# Side-chain swaps in a nanobody modelled against a DUF2007 protein

The target is a DUF2007 domain-containing protein from Prolixibacteraceae.

Target sequence: MEKDLVIVYSSDQDYQVQIAKELLDENEIESFTLNQHDSVIPTIGVIELYVNKKDQENAEKILKKLKN

Starting nanobody, numbered sequentially along the chain: QVQLVESGGGLVQAGGSLRLSCAVSGRTDSPALYGWFRQAPGKEREFVAGILWSNDRTYVADSAKGRFTISRDNAKNSVYLQMDSLKPEDTALYYCAAKEMSRYGSLYSTSSYSYWGQGTQVTVSS

The two are predicted to dock like this:
Amino acid sequence: MEKDLVIVYSSDQDYQVQIAKELLDENEIESFTLNQHDSVIPTIGVIELYVNKKDQENAEKILKKLKN
Amino acid sequence: QVQLVESGGGLVQAGGSLRLSCAVSGRTDSPALYGWFRQAPGKEREFVAGILWSNDRTYVADSAKGRFTISRDNAKNSVYLQMDSLKPEDTALYYCAAKEMSRYGSLYSTSSYSYWGQGTQVTVSS
Repeated sequence: MEKDLVIVYSSDQDYQVQIAKELLDENEIESFTLNQHDSVIPTIGVIELYVNKKDQENAEKILKKLKN
Repeated sequence: QVQLVESGGGLVQAGGSLRLSCAVSGRTDSPALYGWFRQAPGKEREFVAGILWSNDRTYVADSAKGRFTISRDNAKNSVYLQMDSLKPEDTALYYCAAKEMSRYGSLYSTSSYSYWGQGTQVTVSS
């Protein structure tokens, strides 16, 4: 019924999650962010990036391209 | 569309327990997070706990950690908030809400949630 979601990336830095999401978008993988930043201190907390379970392995391979 | 109906509120002594229920109807295949918010008199609505229906991942506000547990029952199409070790500070109107995961926004922001129940009152006496 509802799609099964899995986390494939997370960061406390918004720009890193946005880069990851854009990379998945370029490869036509649907993804969802869940922003957990504090409303008072917005730099505290993580942002999680979810994909459908069926896309997990492909998404993880694509995201390995992100090197620090 | 999605409809949310809360129940289970009431009067309880400090240290006591209550279980809130949120009956969910009209769910689609779109991924959603279901949450509990509360609003005490003179205060803004604040996040208490949330659960991602698809995988049971839970999120609990610091003020509720160790005392409140969120869960869901697929067969009954319901979300629950088990509240233990209740304090007078927990007195509030409790709302069930739903956030579509496709909608941008913070877990904590009321504007991120498209669907809301009418609320159920919890009163904790000392």

All structures and changes in binding described here come from computation rather than measurement.

## CDR1, CDR2 and the target's N-terminal end

The first round puts threonine in place of Trp53, in the binder's CDR2, and is predicted to impair binding severely. The tryptophan rests against the target's Glu2, whereas the variant cannot be placed on the target with confidence. Threonine is much smaller, so it may fail to replace the ring's contact or its support for the surrounding loop.

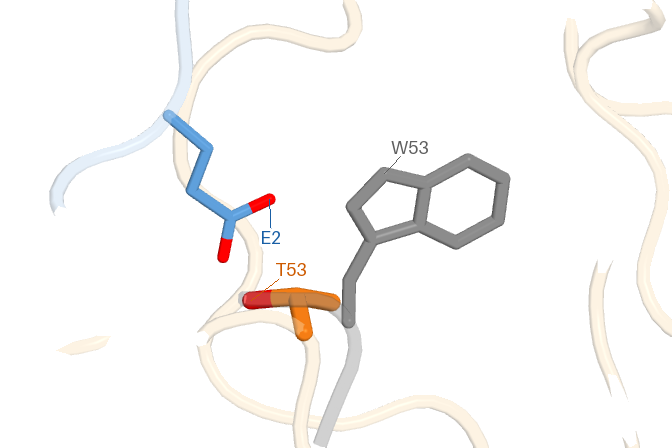
Threonine in place of Trp53 near the target's Glu2, with the variant laid onto the earlier pose, the old side chain gray, the new one orange and target residues blue. Each close-up shows one of several predicted models, with close polar atoms joined by dashes; the text follows the consensus of the predictions, so the two can differ.

Aspartate in place of Pro31, in CDR1, is expected to hurt. The proline lies against the target's Leu5 and Phe32, and the swap leaves the binder's position uncertain. A plausible reason is that a carboxylate gives up favorable contact with water when it approaches such hydrophobic side chains.

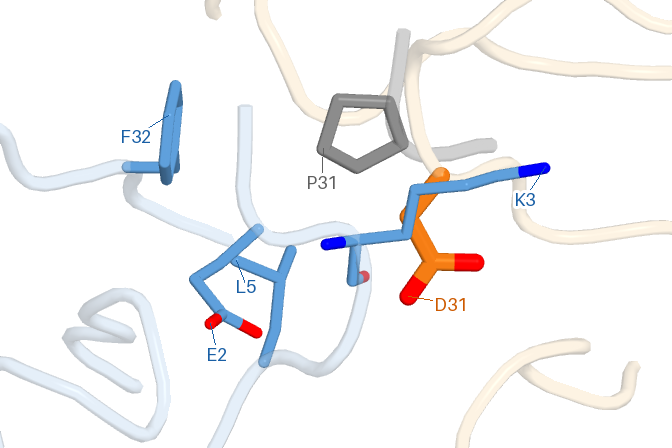
Aspartate in place of Pro31, shown with the target's Glu2, Lys3, Leu5 and Phe32.

With histidine in place of the binder's Trp53, binding is predicted to be greatly impaired. Again, no reliable arrangement emerges to replace the one in which tryptophan meets the target's Glu2. Histidine is aromatic but smaller and more polar, so the two swaps together suggest a need for tryptophan's broad, largely nonpolar surface.

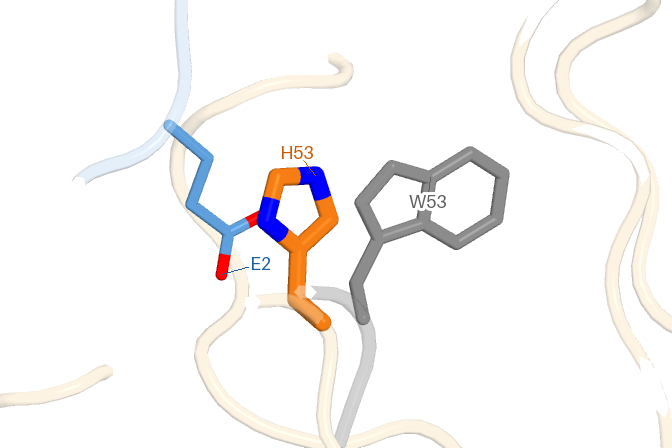
Histidine in place of Trp53 near the target's Glu2, with the variant laid onto the earlier pose.

Valine in place of the binder's Pro31 is expected to make little difference. It keeps no steady hold on the target's Leu5 and Phe32, and several other contacts lapse. Meanwhile, CDR1's Asp29 meets the target's Glu2, and CDR3 gains backbone hydrogen bonds to the target's Thr33 and Lys21. These changes may offset one another, with the position tolerating a small nonpolar residue more readily than a negative charge.

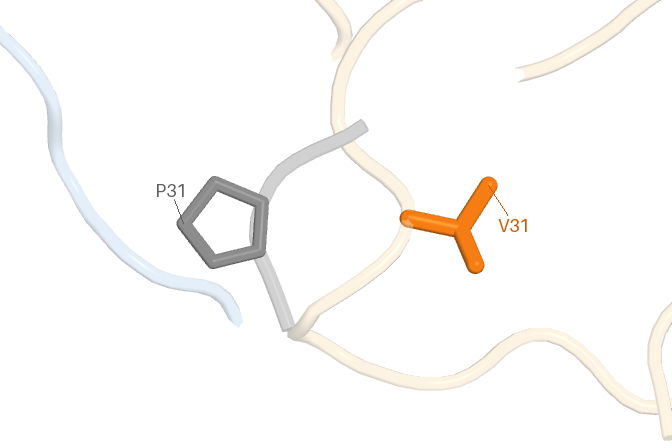
Valine in place of Pro31, with the old binder laid onto the new pose and no target residue near enough to draw.

## Around the target's Asn35, Glu2 and Lys21

Tyrosine in place of Ser106, in CDR3, is predicted to improve binding. Serine only grazes the target's Asn35 and His37, whereas tyrosine settles against Asn35. The neighboring binder residue, Gly105, also gains a backbone-to-backbone hydrogen bond with that asparagine, although the binder's Arg57 loses contact with the target's Ile7. An aromatic ring can lie against a flat amide group, and here it may steady the pairing of the two backbones. The swap is carried forward.

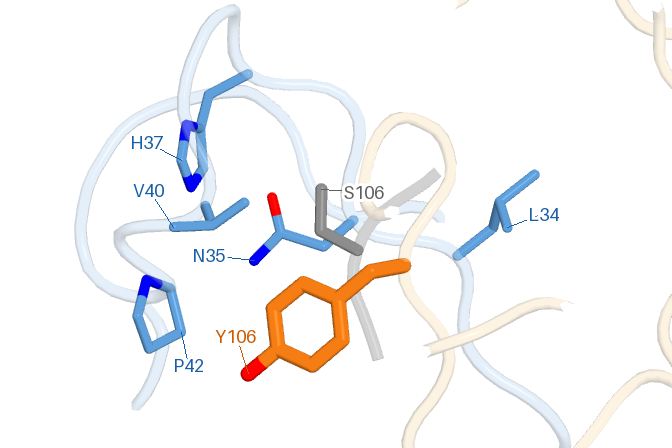
Tyrosine in place of Ser106, shown with the target's Leu34, Asn35, His37, Val40 and Pro42.

The next round, asparagine in place of Ala32 in CDR1, leaves predicted binding about level with the best design so far. Alanine's backbone hydrogen bond to the target's Glu2 gives way to a faint contact, while the binder's Arg103 gains a backbone bond with the target's Thr33. Either the lost bond is worth little or the new one compensates, and the alanine stays.

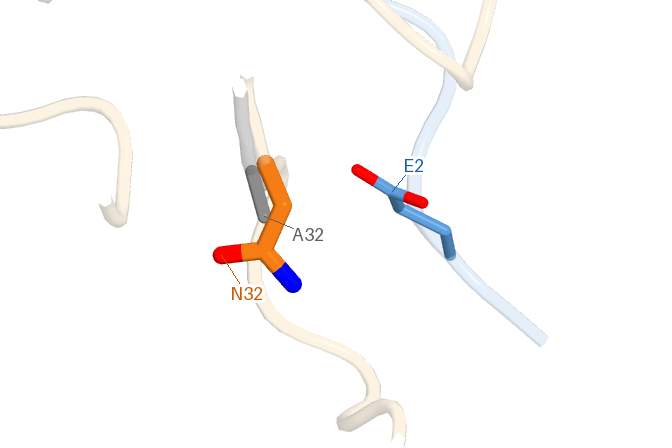
Asparagine in place of Ala32, beside the target's Glu2.

Little change in binding is expected from tyrosine in place of Ser54, in CDR2. In the current model, serine sits against the target's Glu2, and the much larger tyrosine merely brushes its Lys3 and Asp4. Elsewhere, the binder's Arg103 gains a backbone bond with the target's Thr33, and the binder's Leu52 parts from the target's Leu5. The ring seems to find room but no useful surface, and it is not retained.

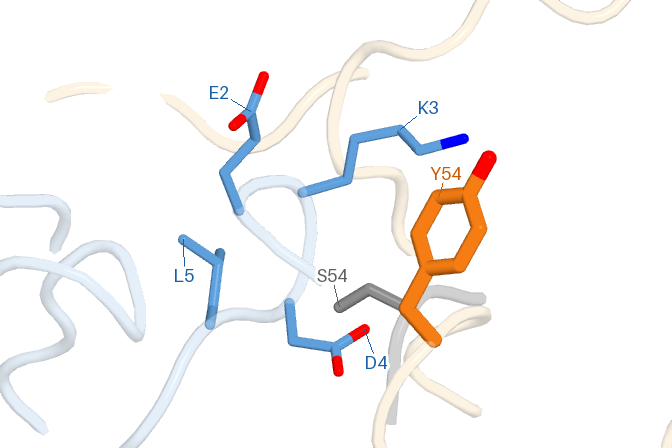
Tyrosine in place of Ser54, shown with the target's Glu2, Lys3, Asp4 and Leu5.

Leucine in place of Tyr104, in CDR3, is predicted to impair binding. The tyrosine lies against Lys21, on a helix of the target, while leucine makes only a glancing contact with the target's Thr33. An aromatic face suits both the hydrocarbon stem and the positive charge of a lysine, and the shorter leucine probably cannot reproduce that fit.

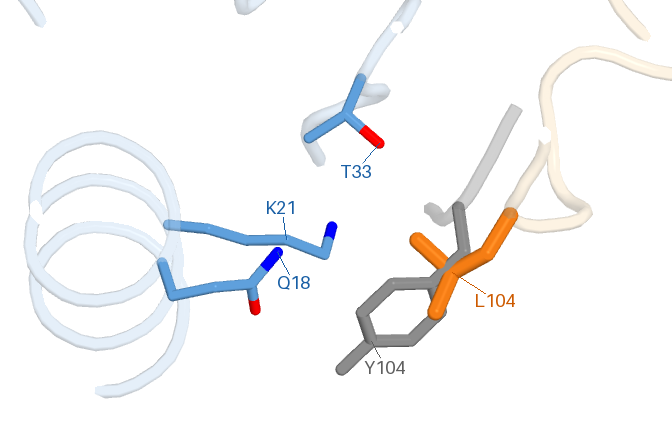
Leucine in place of Tyr104, shown with the target's Gln18, Lys21 and Thr33.

## CDR2 and the target's strands

Asparagine in place of Tyr59, in CDR2, is expected to hurt badly. The tyrosine covers the target's Leu34 and Gln36 and forms hydrogen bonds with its Glu48 and Tyr50, and the variant has no dependable placement. Asparagine can also form hydrogen bonds, but it lacks the reach and broad surface of the ring. This round alone cannot separate the value of the packing from that of the bonds.

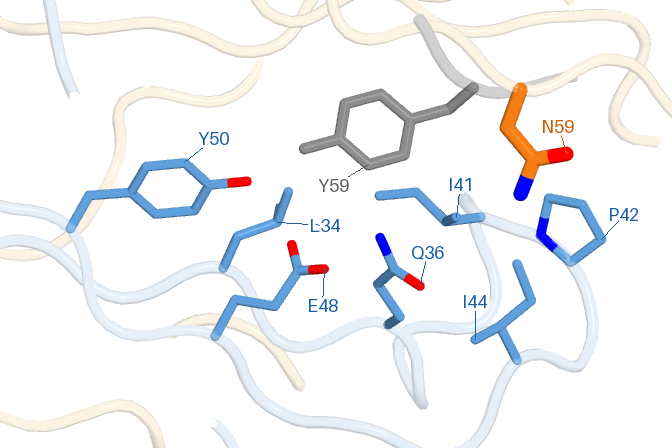
Asparagine in place of Tyr59, among target residues that include Leu34, Gln36, Glu48 and Tyr50.

Tryptophan in place of the same Tyr59 is predicted to improve binding. It still covers the target's Leu34 and Gln36, and it exchanges the hydrogen bonds to Glu48 and Tyr50 for one to Gln36. Those two original bonds therefore appear dispensable. The reading that fits all three residues tried here is that a large aromatic surface matters most, with tryptophan's ring NH offering a possible partner for the glutamine. Trp59 joins Tyr106 in the best design so far.

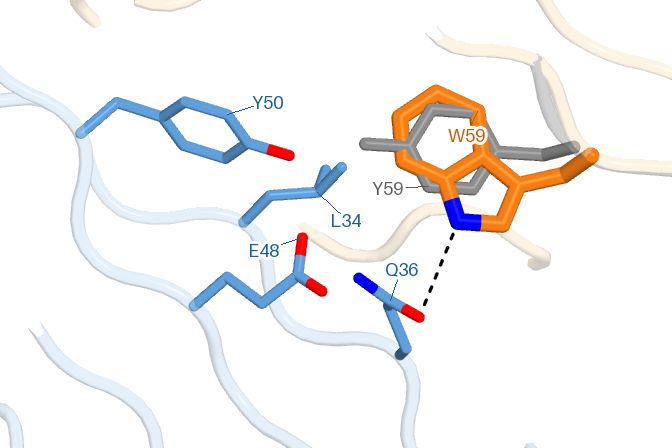
Tryptophan in place of Tyr59, shown with the target's Leu34, Gln36, Glu48 and Tyr50.

Phenylalanine in place of Leu52, also in CDR2, is expected to hurt. Both side chains meet the target's Leu5 and Tyr50, so the local contacts do not explain the result. Farther away, the binder's Tyr104 loses a hydrogen bond to the target's Asp14 and its contact with Thr33, and the binder's Pro31 leaves the target's Phe32, although residues 101 to 103 of CDR3 gain contacts. The bulkier ring may shift the binder into a less favorable seat.

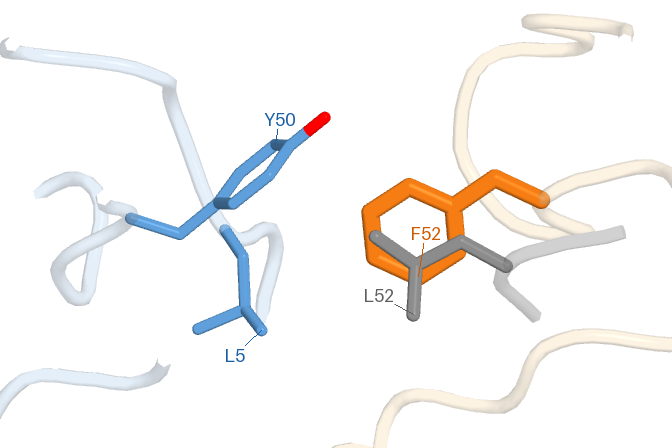
Phenylalanine in place of Leu52, beside the target's Leu5 and Tyr50.

## The strand at Leu34 and the loop at Lys3

Binding is predicted to improve with leucine in place of Gly105, in CDR3. Glycine offers only its backbone hydrogen bond to the target's Asn35. Leucine keeps that bond, adds another to the backbone of Thr33 and lays its side chain against Leu34, all on the same target strand. The binder's Met101 also reaches the target's Leu5, and the binder's Arg103 comes against the target's Lys21 despite their like charges.

At the same time, CDR1 gives up Arg27's salt bridge to the target's Glu2 and Pro31's contacts with the target's Leu5 and Phe32. Covering a hydrophobic residue while extending the backbone pairing apparently outweighs those losses, and Leu105 is kept.

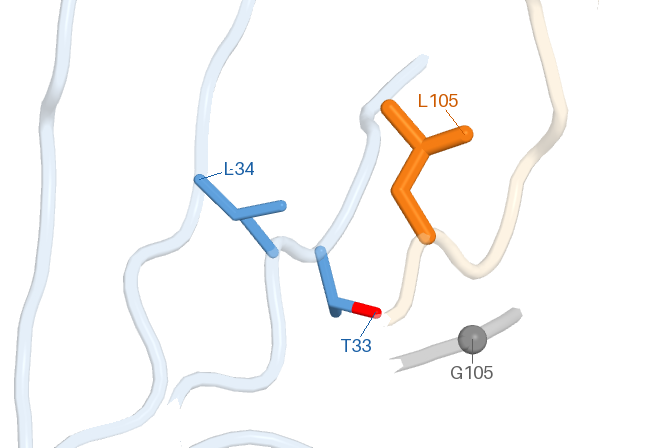
Leucine in place of Gly105, shown with the target's Thr33 and Leu34.

Alanine in place of the binder's Ser54 is expected neither to help nor to hurt appreciably. By now the serine only skims the target from Glu2 to Leu5. Alanine makes firmer contact with Leu5, but the binder's Met101 loses its own contact there. The serine's hydroxyl seems to contribute little, though removing it brings no gain.

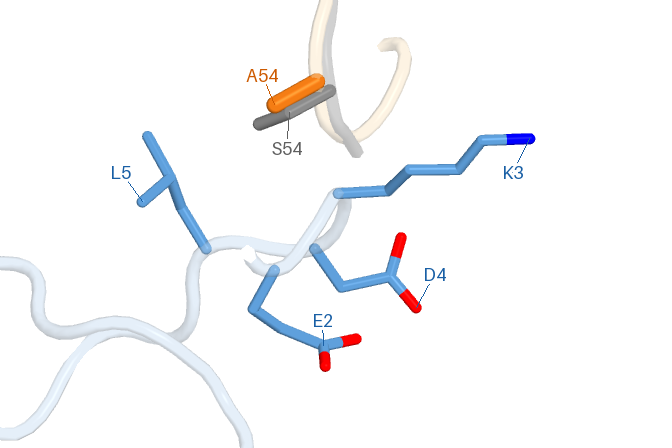
Alanine in place of Ser54, shown with the target's Glu2, Lys3, Asp4 and Leu5.

For aspartate in place of the binder's Ser54, predicted binding is essentially unchanged. The new side chain rests against the target's Lys3 and Leu5, closer than the serine, but forms no salt bridge. Any attraction to the lysine may be balanced by the target's nearby acids, Glu2 and Asp4. The serine remains.

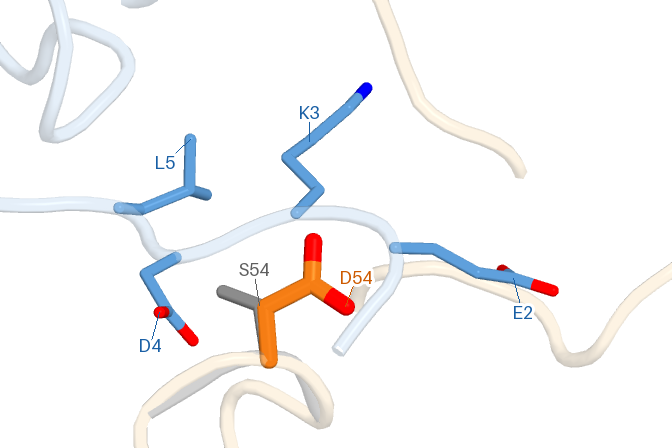
Aspartate in place of Ser54, shown with the target's Glu2, Lys3, Asp4 and Leu5.

Isoleucine in place of the binder's Leu105 is predicted to impair binding sharply. It keeps the backbone bonds to the target's Thr33 and Asn35 and the packing on Leu34, and the binder's Pro31 even regains the target's Leu5. The contacts thus offer no explanation. Isoleucine branches right beside the backbone, unlike leucine or the original glycine, and it may fit poorly where the two chains run so close together.

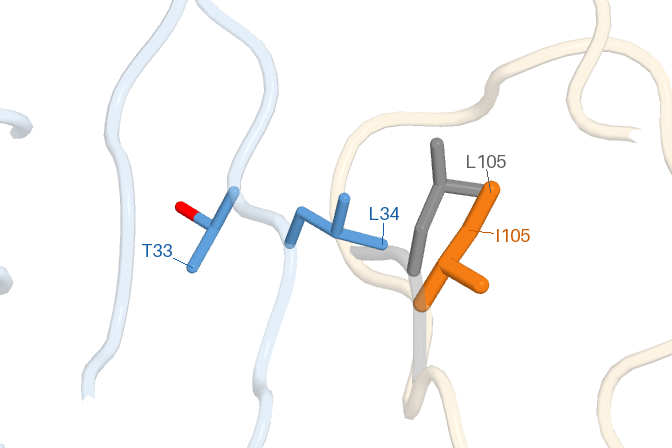
Isoleucine in place of Leu105, shown with the target's Thr33 and Leu34.

## Binder loops near the target's Leu34, Leu5 and Gln36

Tryptophan in place of Leu33, in CDR1, is expected to hurt greatly. The leucine makes only slight contact with the target's Leu34, yet the variant has no well-defined position on the target. The large ring may crowd either the interface or the binder's own loops.

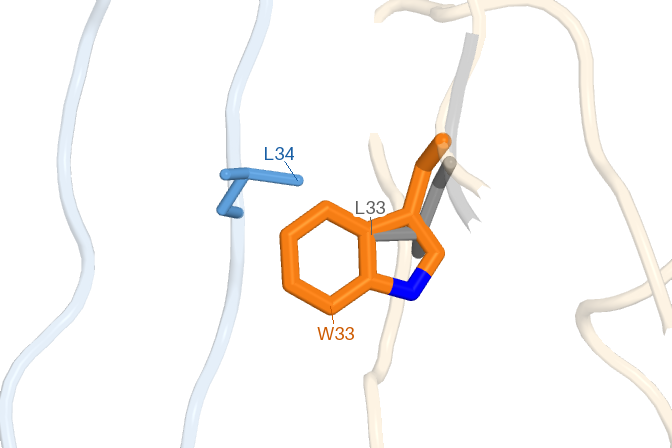
Tryptophan in place of Leu33, near the target's Leu34.

A round with alanine in place of the binder's Leu33 is predicted to impair binding heavily. The binder's placement again becomes uncertain, which the loss of one faint contact with the target's Leu34 hardly explains. Since both a larger and a smaller residue fare poorly, leucine may fill a closely fitted space that supports the binding loops.

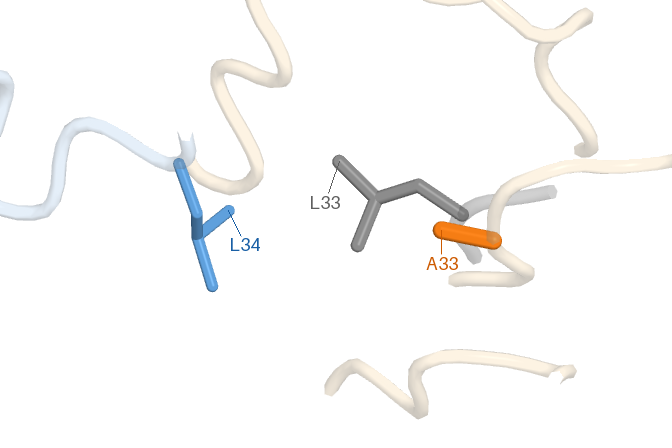
Alanine in place of Leu33, near the target's Leu34.

Tyrosine in place of the binder's Ser54, now tried alongside Trp59 and Leu105, is expected to leave binding much the same. This time the ring lies against the target's Lys3 and Leu5, which serine scarcely reaches. Small, acidic and aromatic replacements have all made little difference, which suggests a tolerant rim where added contact is worth little. The swap is not adopted.

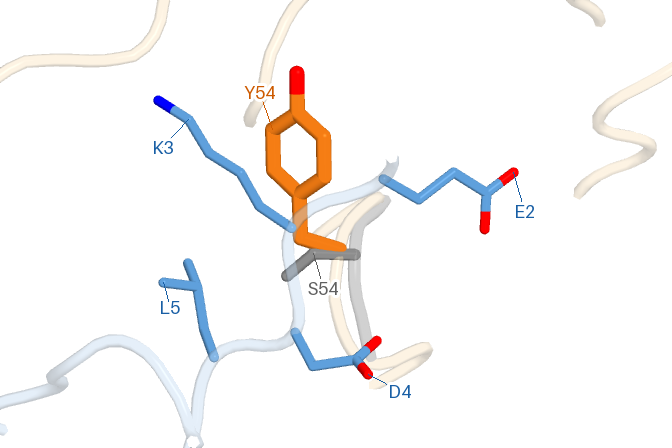
Tyrosine in place of Ser54, shown with the target's Glu2, Lys3, Asp4 and Leu5.

Phenylalanine in place of Leu107, in CDR3, is expected to hurt severely. The leucine forms a backbone hydrogen bond with the target's Asn35 and rests against its Gln36, whereas the variant yields no trustworthy model of the complex. A wider, more rigid side chain may keep the two backbones from approaching closely enough to pair.

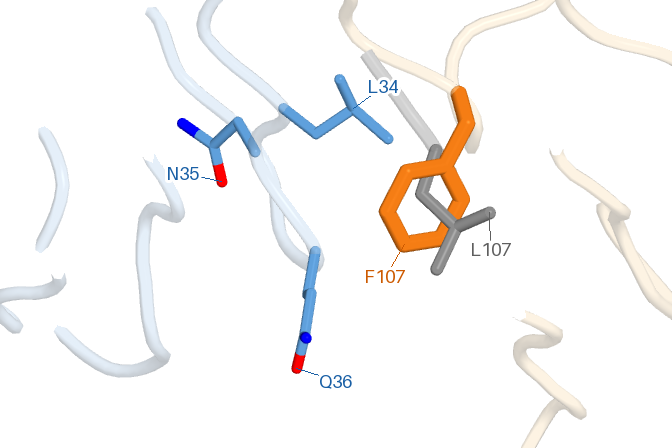
Phenylalanine in place of Leu107, shown with the target's Leu34, Asn35 and Gln36.

## What the target asks of a binder

The best design overall carries tyrosine in place of Ser106, tryptophan in place of Tyr59 and leucine in place of Gly105. It is predicted to bind far better than the starting nanobody, and its modelled interface is of moderate confidence.

Final sequence: QVQLVESGGGLVQAGGSLRLSCAVSGRTDSPALYGWFRQAPGKEREFVAGILWSNDRTWVADSAKGRFTISRDNAKNSVYLQMDSLKPEDTALYYCAAKEMSRYLYLYSTSSYSYWGQGTQVTVSS

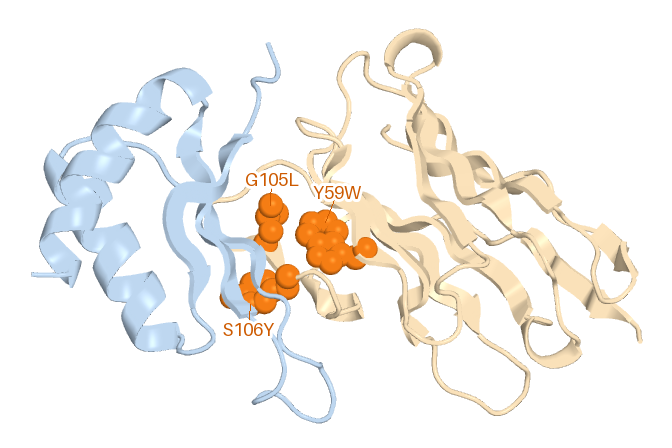
The whole final complex, with the target pale blue, the binder pale orange and the side chains that differ from the start as orange spheres.

The predictions favor a binder whose CDR3 runs along the target from Thr33 to His37. The backbones of the binder's Arg103, Leu105 and Leu107 form hydrogen bonds with the target's Thr33 and Asn35. Along this stretch, the preferred side chains are tyrosine at 104 against the target's Lys21 and Thr33, leucine at 105 against Leu34, tyrosine at 106 against Asn35 and leucine at 107 against Gln36. In CDR2, the predictions favor a large aromatic residue at 59, best of all tryptophan, over the target's Leu34 and Gln36, and leucine at 52 against its Tyr50.

Other modelled contacts are never tested by a swap. The binder's Met101 covers the target's Leu5 and Phe32, and its Tyr108 meets the target's Gln36 and His37. Its Asn55 bonds to the backbone of the target's Leu5, while its Arg57 and Arg103 form salt bridges with the target's Glu48 and Asp25, respectively.

The predictions also favor keeping the binder's Leu33 and Trp53, although neither is prominent in the final interface, and they leave latitude at 54 and probably at 32. They argue against aspartate at 31, leucine at 104, a small polar residue at 59, phenylalanine at 52 or 107, and isoleucine at 105. On this target, the shape of a hydrophobic side chain appears to matter as much as its presence.